# Designing an antibody Fv against 2-iminobutanoate/2-iminopropanoate deaminase

The binder covers a surface of helices and adjoining loops on 2-iminobutanoate/2-iminopropanoate deaminase, where a patch of phenylalanines lies among charged and polar side chains. Every structure and binding outcome described here is computed, not measured.

Target: MSSLIRKVITAAKNPRPIGPYSHAVLVDRTMYISGQVGLDPSSGKLVPGGVAEEAKQALTNMFEILKAAGCDFTNVVKTTVFLTDMNDFGTVNEVYKQFFKSDFPARSAYQVAALPIGAHVEIEAIAVQGPLTTASL

Starting Fv: VH: EVQLVQSGAEVKKPGSSVKVSCKASGGFDGLLSFSWVRQAPGQGLEWMGGIYTFITTKNYAQKFQGRVTITADESTSTAYMELSSLRSEDTAVYYCARRPINTENKEYSWGQGTLVTVSS VL: NFMLTQPHSVSESPGKTVTISCTRSSGSFKTYGNYWYQQRPGSAPTTVIYRNNELASGVPDRFSGSIDSSSNSASLTISGLKTEDEADYYCQSYDGTLDISVFGGGTKLTVL

The two are predicted to dock like this:
């Protein structure tokens, strides 16, 4: 049995990790994507405009990671949405629906005490490479 | 099926600019990629650049950096390509193409093409 | 950047099978995918194959696409050739890290 290959996925357009983590790690066809916050890659700062703009930027940063692995949002099978205020969930959901249109990934969403850099939302994901076909019975 | 309708043919002088439009019948729903591809007479297809709608991320082929500007107007469901400092070599048919990003879609859509003639 | 290399032309008789090749110079066809477009004279391109081997809507199943990872090449295969298949065929792929797209030089298919 040959060993599985572990690949570090790096999105060149995204801010470099500021700690001991990778943008994503790919093993076989499964990619584990680090939690994304609304960091503007050009400034390195949290985008202004509130949680909707943060969610949009977080998912834009995730898209760069997906593209680096030959994926798009239809390859995402699981998301976790972290909020500092659950009252923001409806607002975040409206942005989320622009990126996830059908065959929605499995999702957890919950409130946390704080997020890095004072972010109000963070989104992590698991994606699977290659074309995915949605089965029906 | 999404239809892409492009603006009409144009005749331009060297040194001027052209702006070609591409209207999508299905509107802009979520994250879409629009690419601009040109074809000089008797030549193959050449990618110029593209835009992702909603997030407005743009990418240009290095050959066209500084001369091409690609934009989109979500309210009118129209993508645009503007090419400046035109030369006779820019005479071509310019196509827009739509690529789905976040939906299960079976094909890319192509516009009918826009002939731009640059006469010296 | 990477290059996609296609033969300039291929020809074959009606009823026979032809294969048009496309070789990618760097980066993986398997990772980023491969697309094929058909263009008849005077017309806009139309999609034949997307995501390596998926037929576009309305394309006959005598068209097929495949990837050979060992040679980093893609193939468009047309069986049961018909005169209406005479066209230019372009392969295309992208680099998801640089967010660029590249077309092959195109292959003129003649059906004699």

Binder residues are labelled heavy or light, and unlabelled residues belong to the target. Numbering runs sequentially along each chain. Each step modifies the parent, the best design so far.

1. What happens with heavy I55H and light D99E? Heavy Ile55, in CDR-H2, rests against Thr60, Phe63 and Phe99. Light Asp99, in CDR-L3, forms salt bridges with Lys13 and Lys67, near Glu64. Result: the predicted effect is negative. Glutamate keeps both bridges. Histidine hydrogen-bonds to Glu64 but leaves both phenylalanines, probably a poor trade.

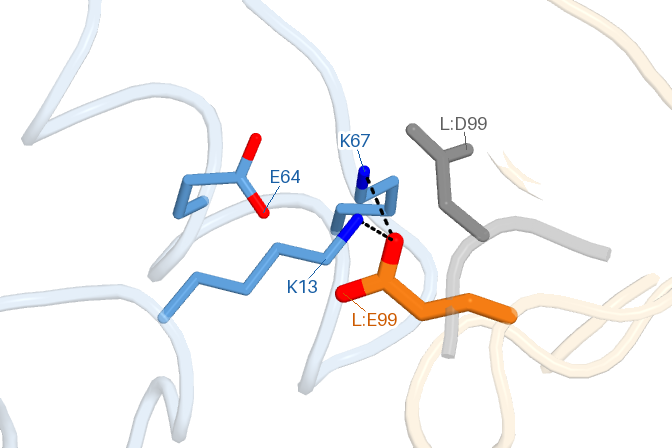
Light D99E beside Lys13, Glu64 and Lys67, with the old side chain gray, the new one orange and target residues blue. Here and below, any dashes link polar atoms that lie close in one sampled model; only those that persist from model to model count as bonds in the text.

2. How does heavy D29F/I55L with light N53S fare? Heavy Asp29, in CDR-H1, pairs with Lys101, heavy Ile55 meets the phenylalanine patch, and light Asn53 has no stable contact. Result: a strongly negative predicted effect. The salt bridge disappears and leucine misses Phe99, either of which may contribute.

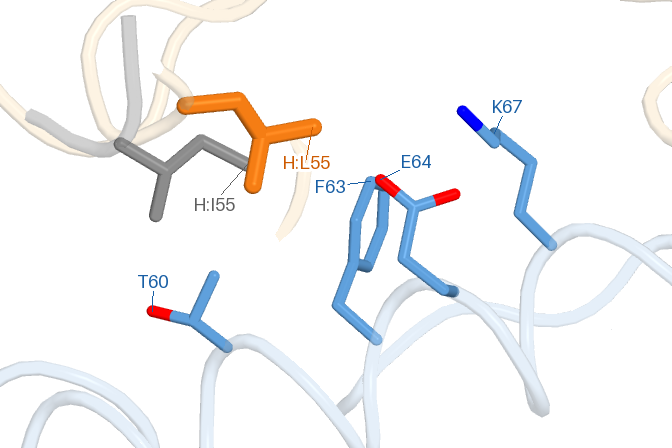
Heavy I55L near Thr60 and Phe63, with the old binder overlaid on the new pose.

3. What about three aromatics, heavy D29W and light T97Y/D99W? Both aspartates pair with target lysines, while light Thr97 grazes Lys13, Lys67 and Ala68. Result: the predicted effect is strongly negative. No reliable pose emerges, so blaming lost charges or added bulk is conjecture.

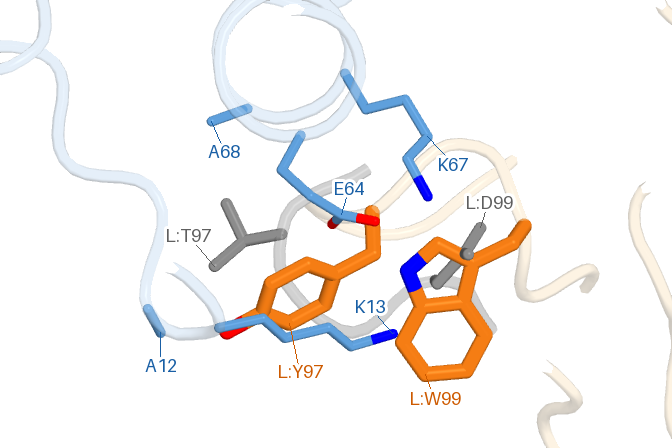
Light T97Y/D99W near Lys13, Lys67 and Ala68, overlaid on the parent's pose.

4. What follows from heavy I55E and light Y32P/D99N? Heavy Ile55 sits on the patch and light Asp99 bridges two lysines. Light Tyr32, in CDR-L1, lies against Gly70 and hydrogen-bonds to Ala68's backbone. Result: the predicted effect is sharply negative. Proline loses both contacts, asparagine offers only a hydrogen bond to Lys67, and glutamate leaves the phenylalanines and probably repels nearby Glu64.

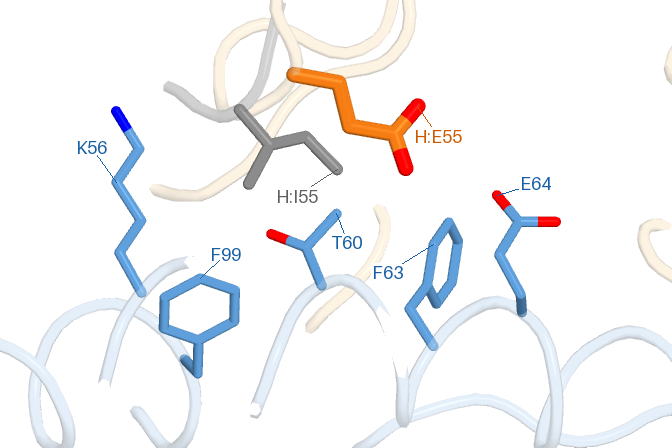
Heavy I55E among Thr60, Phe63, Glu64 and Phe99.

5. How does shrinking CDR-H2 side chains with heavy Y52S/T57A play out? Heavy Tyr52 contacts Phe63, and heavy Thr57 skims Thr60 and Glu64. Result: a large negative effect is predicted. The binder cannot be placed with confidence; serine may be too small and polar to cover Phe63.

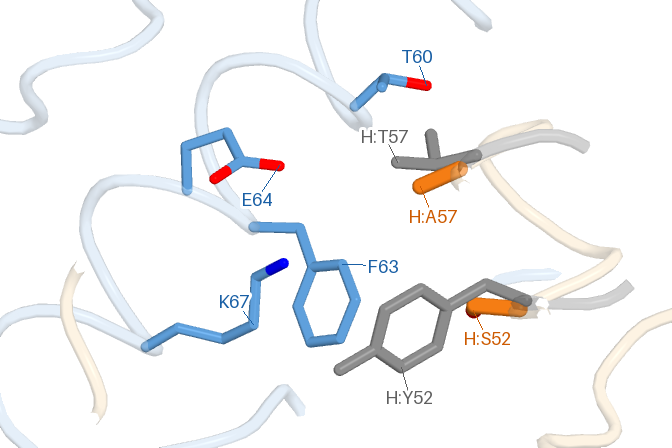
Heavy Y52S/T57A near Thr60, Phe63 and Glu64, overlaid on the parent's pose.

6. What do heavy F54E and light G96S do? Heavy Phe54 nestles against Lys56, Gln98 and Phe99, while light Gly96 brushes Lys67 and Ala68. Result: their predicted effect is strongly negative. Glutamate retains only a backbone hydrogen bond to Lys56. Serine bonds to Lys67's backbone, but light Tyr32 releases Ala68. Lost aromatic packing is a plausible cause.

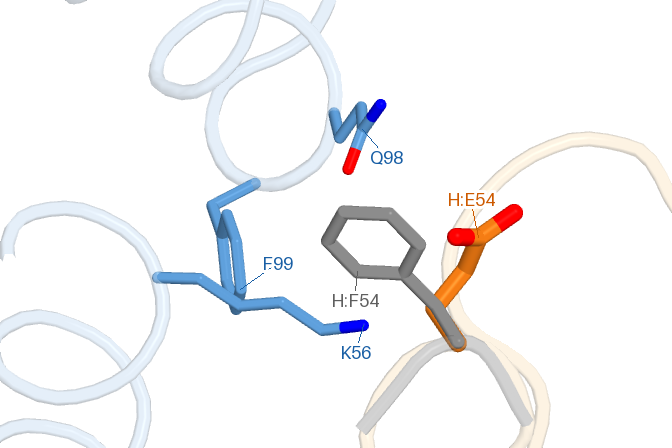
Heavy F54E beside Lys56, Gln98 and Phe99.

7. What comes of heavy T57S and light T97A? The heavy threonine skims Thr60 and Glu64, and the light one grazes Lys13, Lys67 and Ala68. Result: the predicted effect is positive, and this design becomes the parent. Both smaller residues still make only glancing contact, which leaves the gain unexplained.

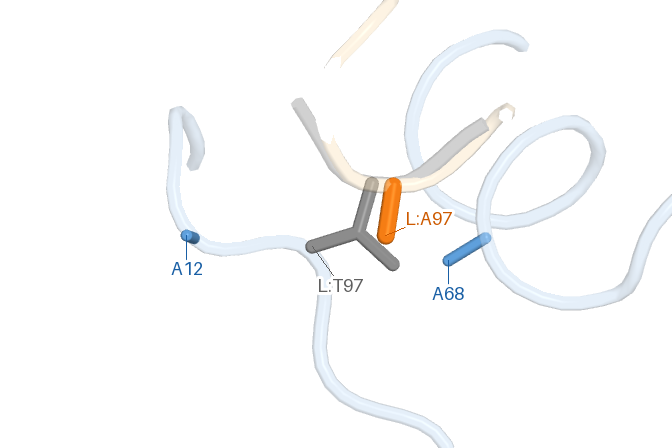
Light T97A beside Ala12 and Ala68.

8. How does heavy S33L/K58A/E104P compare? Heavy Ser33 has no stable contact and heavy Lys58 just reaches Lys13. Heavy Glu104, in CDR-H3, hydrogen-bonds to Thr134 but sits near Asp103. Result: a positive predicted effect, so all three substitutions carry forward. Leucine and alanine make no lasting contact, and proline brushes Thr74, Ser102 and Asp103. Heavy Phe54 trades Lys56 for Thr60 and Phe63. Less charge repulsion or a stiffer loop could help, but no substitution is tested alone.

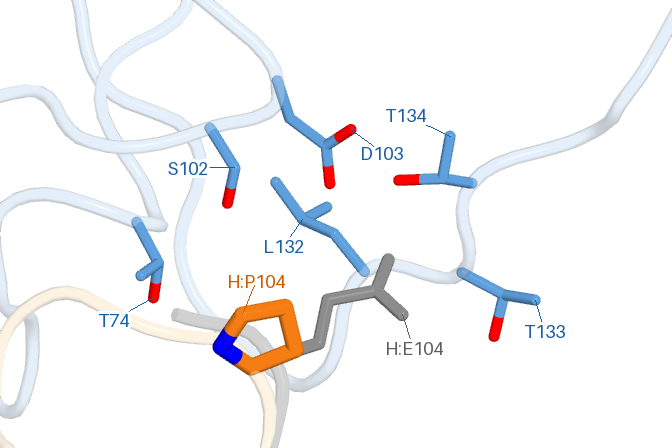
Heavy E104P near Thr74, Ser102, Asp103 and Thr134.

9. What about heavy I55N/I101R with light T31Q? Both isoleucines contact Phe63, and light Thr31 skims Ala69, Gly70 and Gln129. Result: the predicted effect is strongly negative. Glutamine gains hydrogen bonds to Lys7 and Ala68's backbone, but neither heavy-chain replacement covers Phe63. Polar gains at the rim apparently cannot repay that loss.

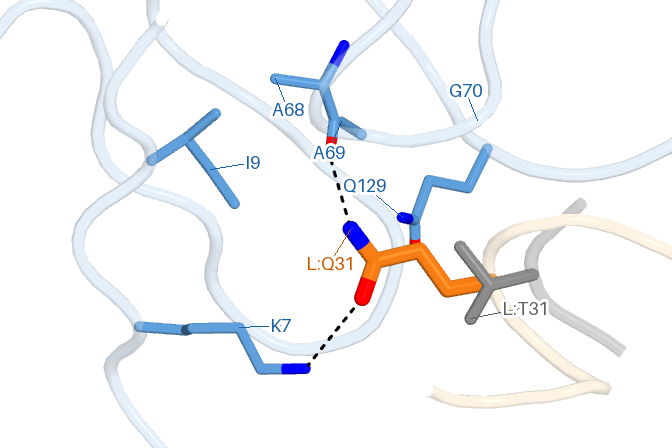
Light T31Q near Lys7, Ala68 and Ala69.

10. Where does heavy G30E/N102Y/K106N lead? Heavy Gly30 grazes Lys101. Heavy Asn102 contacts Phe73 and hydrogen-bonds to the Gln98 and Phe99 backbones, while heavy Lys106 pairs with Asp72 and bonds to Thr74. Result: a large negative predicted effect. Glutamate stays marginal. Tyrosine packs widely and bonds to Ser102's backbone, but the original backbone bonds and both lysine interactions vanish, which likely outweighs the added surface.

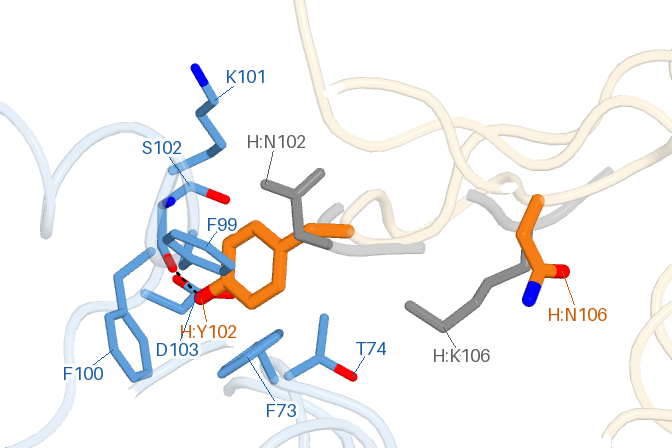
Heavy N102Y/K106N near Phe73, Thr74, Lys101 and Ser102.

11. What does heavy L32S/F54I change? Heavy Leu32 has no regular target partner, whereas heavy Phe54 spans Thr60, Phe63 and Phe99. Result: the predicted effect is negative. Isoleucine reaches only Phe99, suggesting that the ring's breadth matters, although the serine could also disturb its own loop.

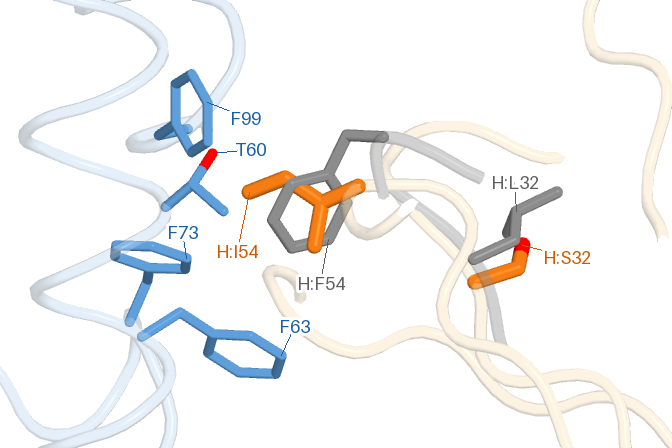
Heavy L32S/F54I with Thr60, Phe63, Phe73 and Phe99.

12. How does heavy I55L/N102I fare? Heavy Ile55 now contacts Thr60 and Phe63, and heavy Asn102 holds the target backbone. Result: the effect is predicted to be strongly negative. Leucine loses Phe63. The new isoleucine meets Phe73, Phe99 and Lys101, but its side chain cannot hydrogen-bond. Hydrophobicity alone seems insufficient here.

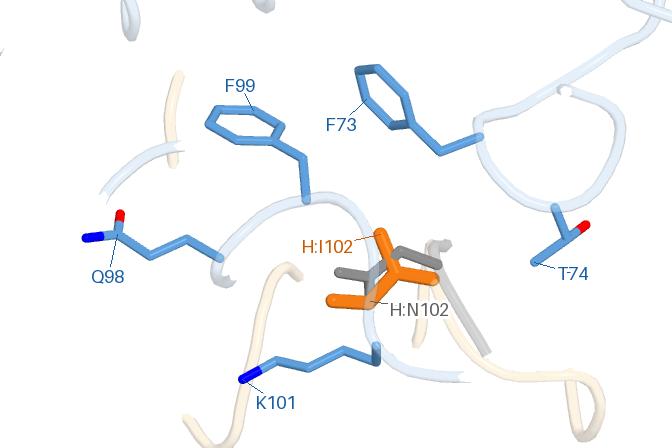
Heavy N102I among Phe73, Gln98, Phe99 and Lys101.

13. What happens with heavy P104A and light T31K/G96P? The old residues only brush the target, near Asp103, Gly70 and Lys67 respectively. Result: a negative predicted effect. Alanine loses touch, lysine remains peripheral and the new proline engages Lys67. The cost may be indirect, since light Tyr32 and light Ala97 release Ala68 and heavy Ile55 leaves Phe63.

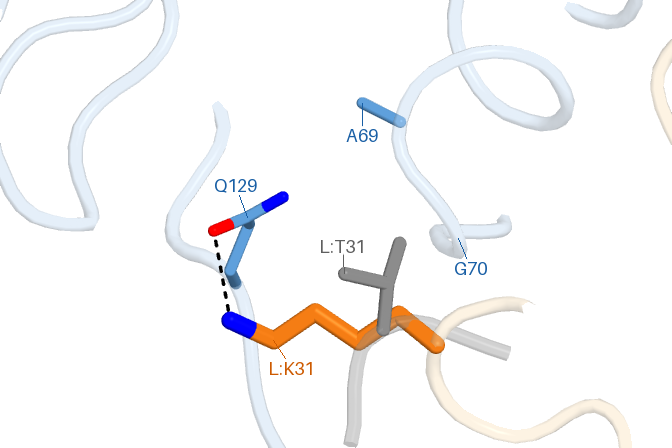
Light T31K near Ala69, Gly70 and Gln129.

14. What about larger side chains, heavy P104R and light G96L/A97R? The proline and glycine make glancing contacts, while light Ala97 rests on Ala68. Result: the predicted effect is negative. Leucine reaches Gly70, but neither arginine finds a firm partner and light Tyr32 loses its Ala68 bond, possibly through crowding.

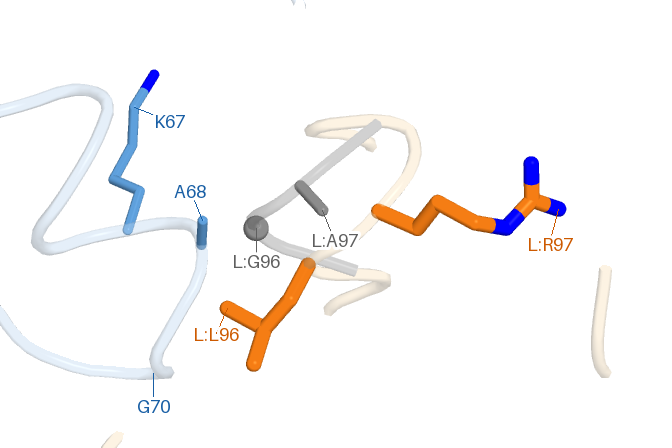
Light G96L/A97R beside Lys67, Ala68 and Gly70.

15. How do heavy I101V and light Y32L/G96Y compare with the parent? Heavy Ile101 contacts Phe63, light Tyr32 holds Ala68 and Gly70, and light Gly96 skims Lys67 and Ala68. Result: a negative effect is predicted. Valine keeps Phe63 and the new tyrosine covers Gly70. Leucine cannot supply the Ala68 hydrogen bond, a likely contributor.

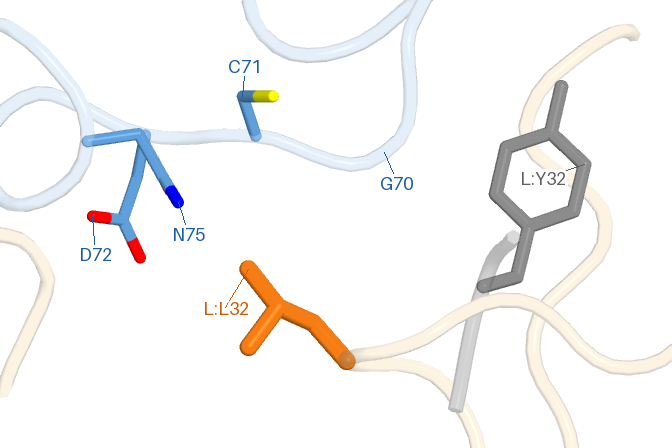
Light Y32L near Gly70, Cys71 and Asp72, with the old binder overlaid on the new pose.

16. What follows from heavy Y52V and light T31K/Y32F? Heavy Tyr52 lies against Phe63 and Lys67, light Thr31 grazes Ala69, and light Tyr32 bonds to Ala68. Result: the predicted effect is roughly neutral, and the parent stays. Valine keeps Phe63, phenylalanine keeps Gly70, and lysine takes over the Ala68 backbone bond, perhaps compensating for the missing hydroxyl.

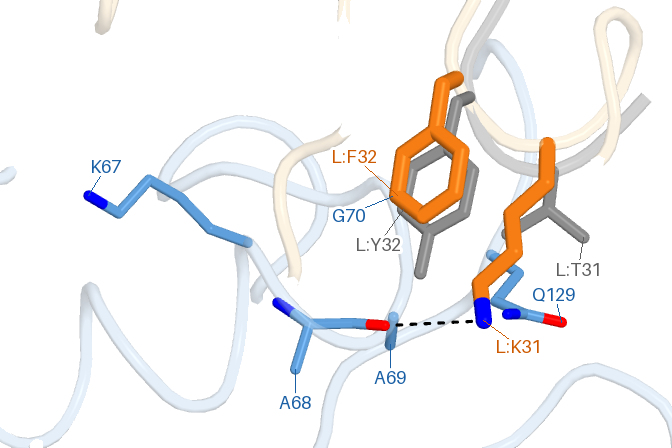
Light T31K/Y32F beside Ala68, Ala69 and Gly70.

17. What do heavy I101M/N102Y and light G96E bring? Heavy Ile101 meets Phe63, heavy Asn102 bonds to Gln98 and Phe99, and light Gly96 brushes Lys67. Result: the predicted effect is strongly negative. The pose shifts, with methionine keeping Phe63 and glutamate engaging Lys67. Tyrosine contacts only Lys101, again suggesting that asparagine's backbone bonds matter.

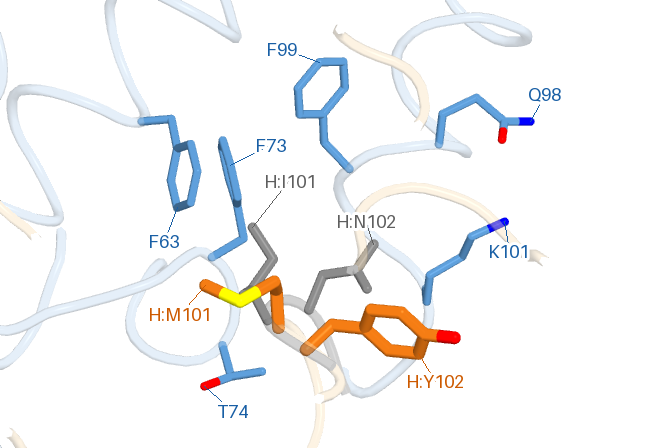
Heavy I101M/N102Y with Phe63, Gln98, Phe99 and Lys101.

The best design comes from step 8. It carries heavy S33L/T57S/K58A/E104P and light T97A, whose combined predicted effect relative to the start is strongly positive.

Final Fv: VH: EVQLVQSGAEVKKPGSSVKVSCKASGGFDGLLLFSWVRQAPGQGLEWMGGIYTFITSANYAQKFQGRVTITADESTSTAYMELSSLRSEDTAVYYCARRPINTPNKEYSWGQGTLVTVSS VL: NFMLTQPHSVSESPGKTVTISCTRSSGSFKTYGNYWYQQRPGSAPTTVIYRNNELASGVPDRFSGSIDSSSNSASLTISGLKTEDEADYYCQSYDGALDISVFGGGTKLTVL

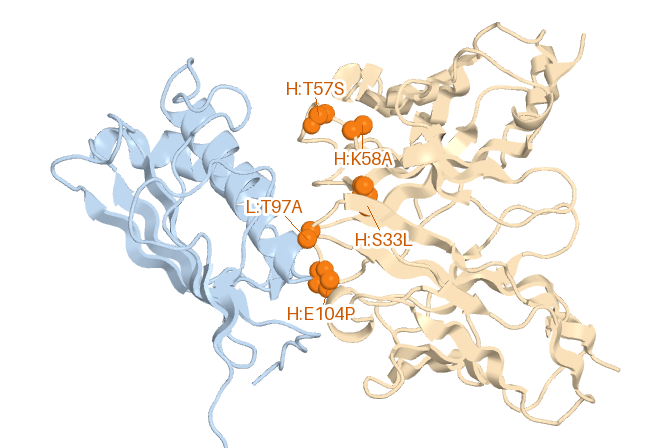
The final complex, with the target pale blue, the binder pale orange and side chains that differ from the start as orange spheres.

What does this target want from a binder? Because substitutions come in groups, the lessons for single positions are inferences. The predictions favor hydrophobic cover over Phe63, Phe73 and Phe99, supplied by heavy Leu31, heavy Tyr52, heavy Phe54, heavy Ile55 and heavy Ile101. Shape appears to count: a ring suits heavy position 54 and isoleucine suits heavy 55, while valine is tolerated at heavy 52 in one combination.

Around that core, they favor heavy Asn102's small amide against the Gln98 and Phe99 backbones, heavy Asn59 bonding to Lys13, a positive charge at heavy 106 for Asp72, an acid at light 99 for Lys13 and Lys67, and a CDR-L1 hydrogen bond to Ala68's backbone. Small residues suit heavy 57 and light 96 and 97, and proline suits heavy 104. The predictions disfavor polar replacements in the core, bulk in CDR-L3, and extra packing bought at the price of heavy Asn102's hydrogen bonds.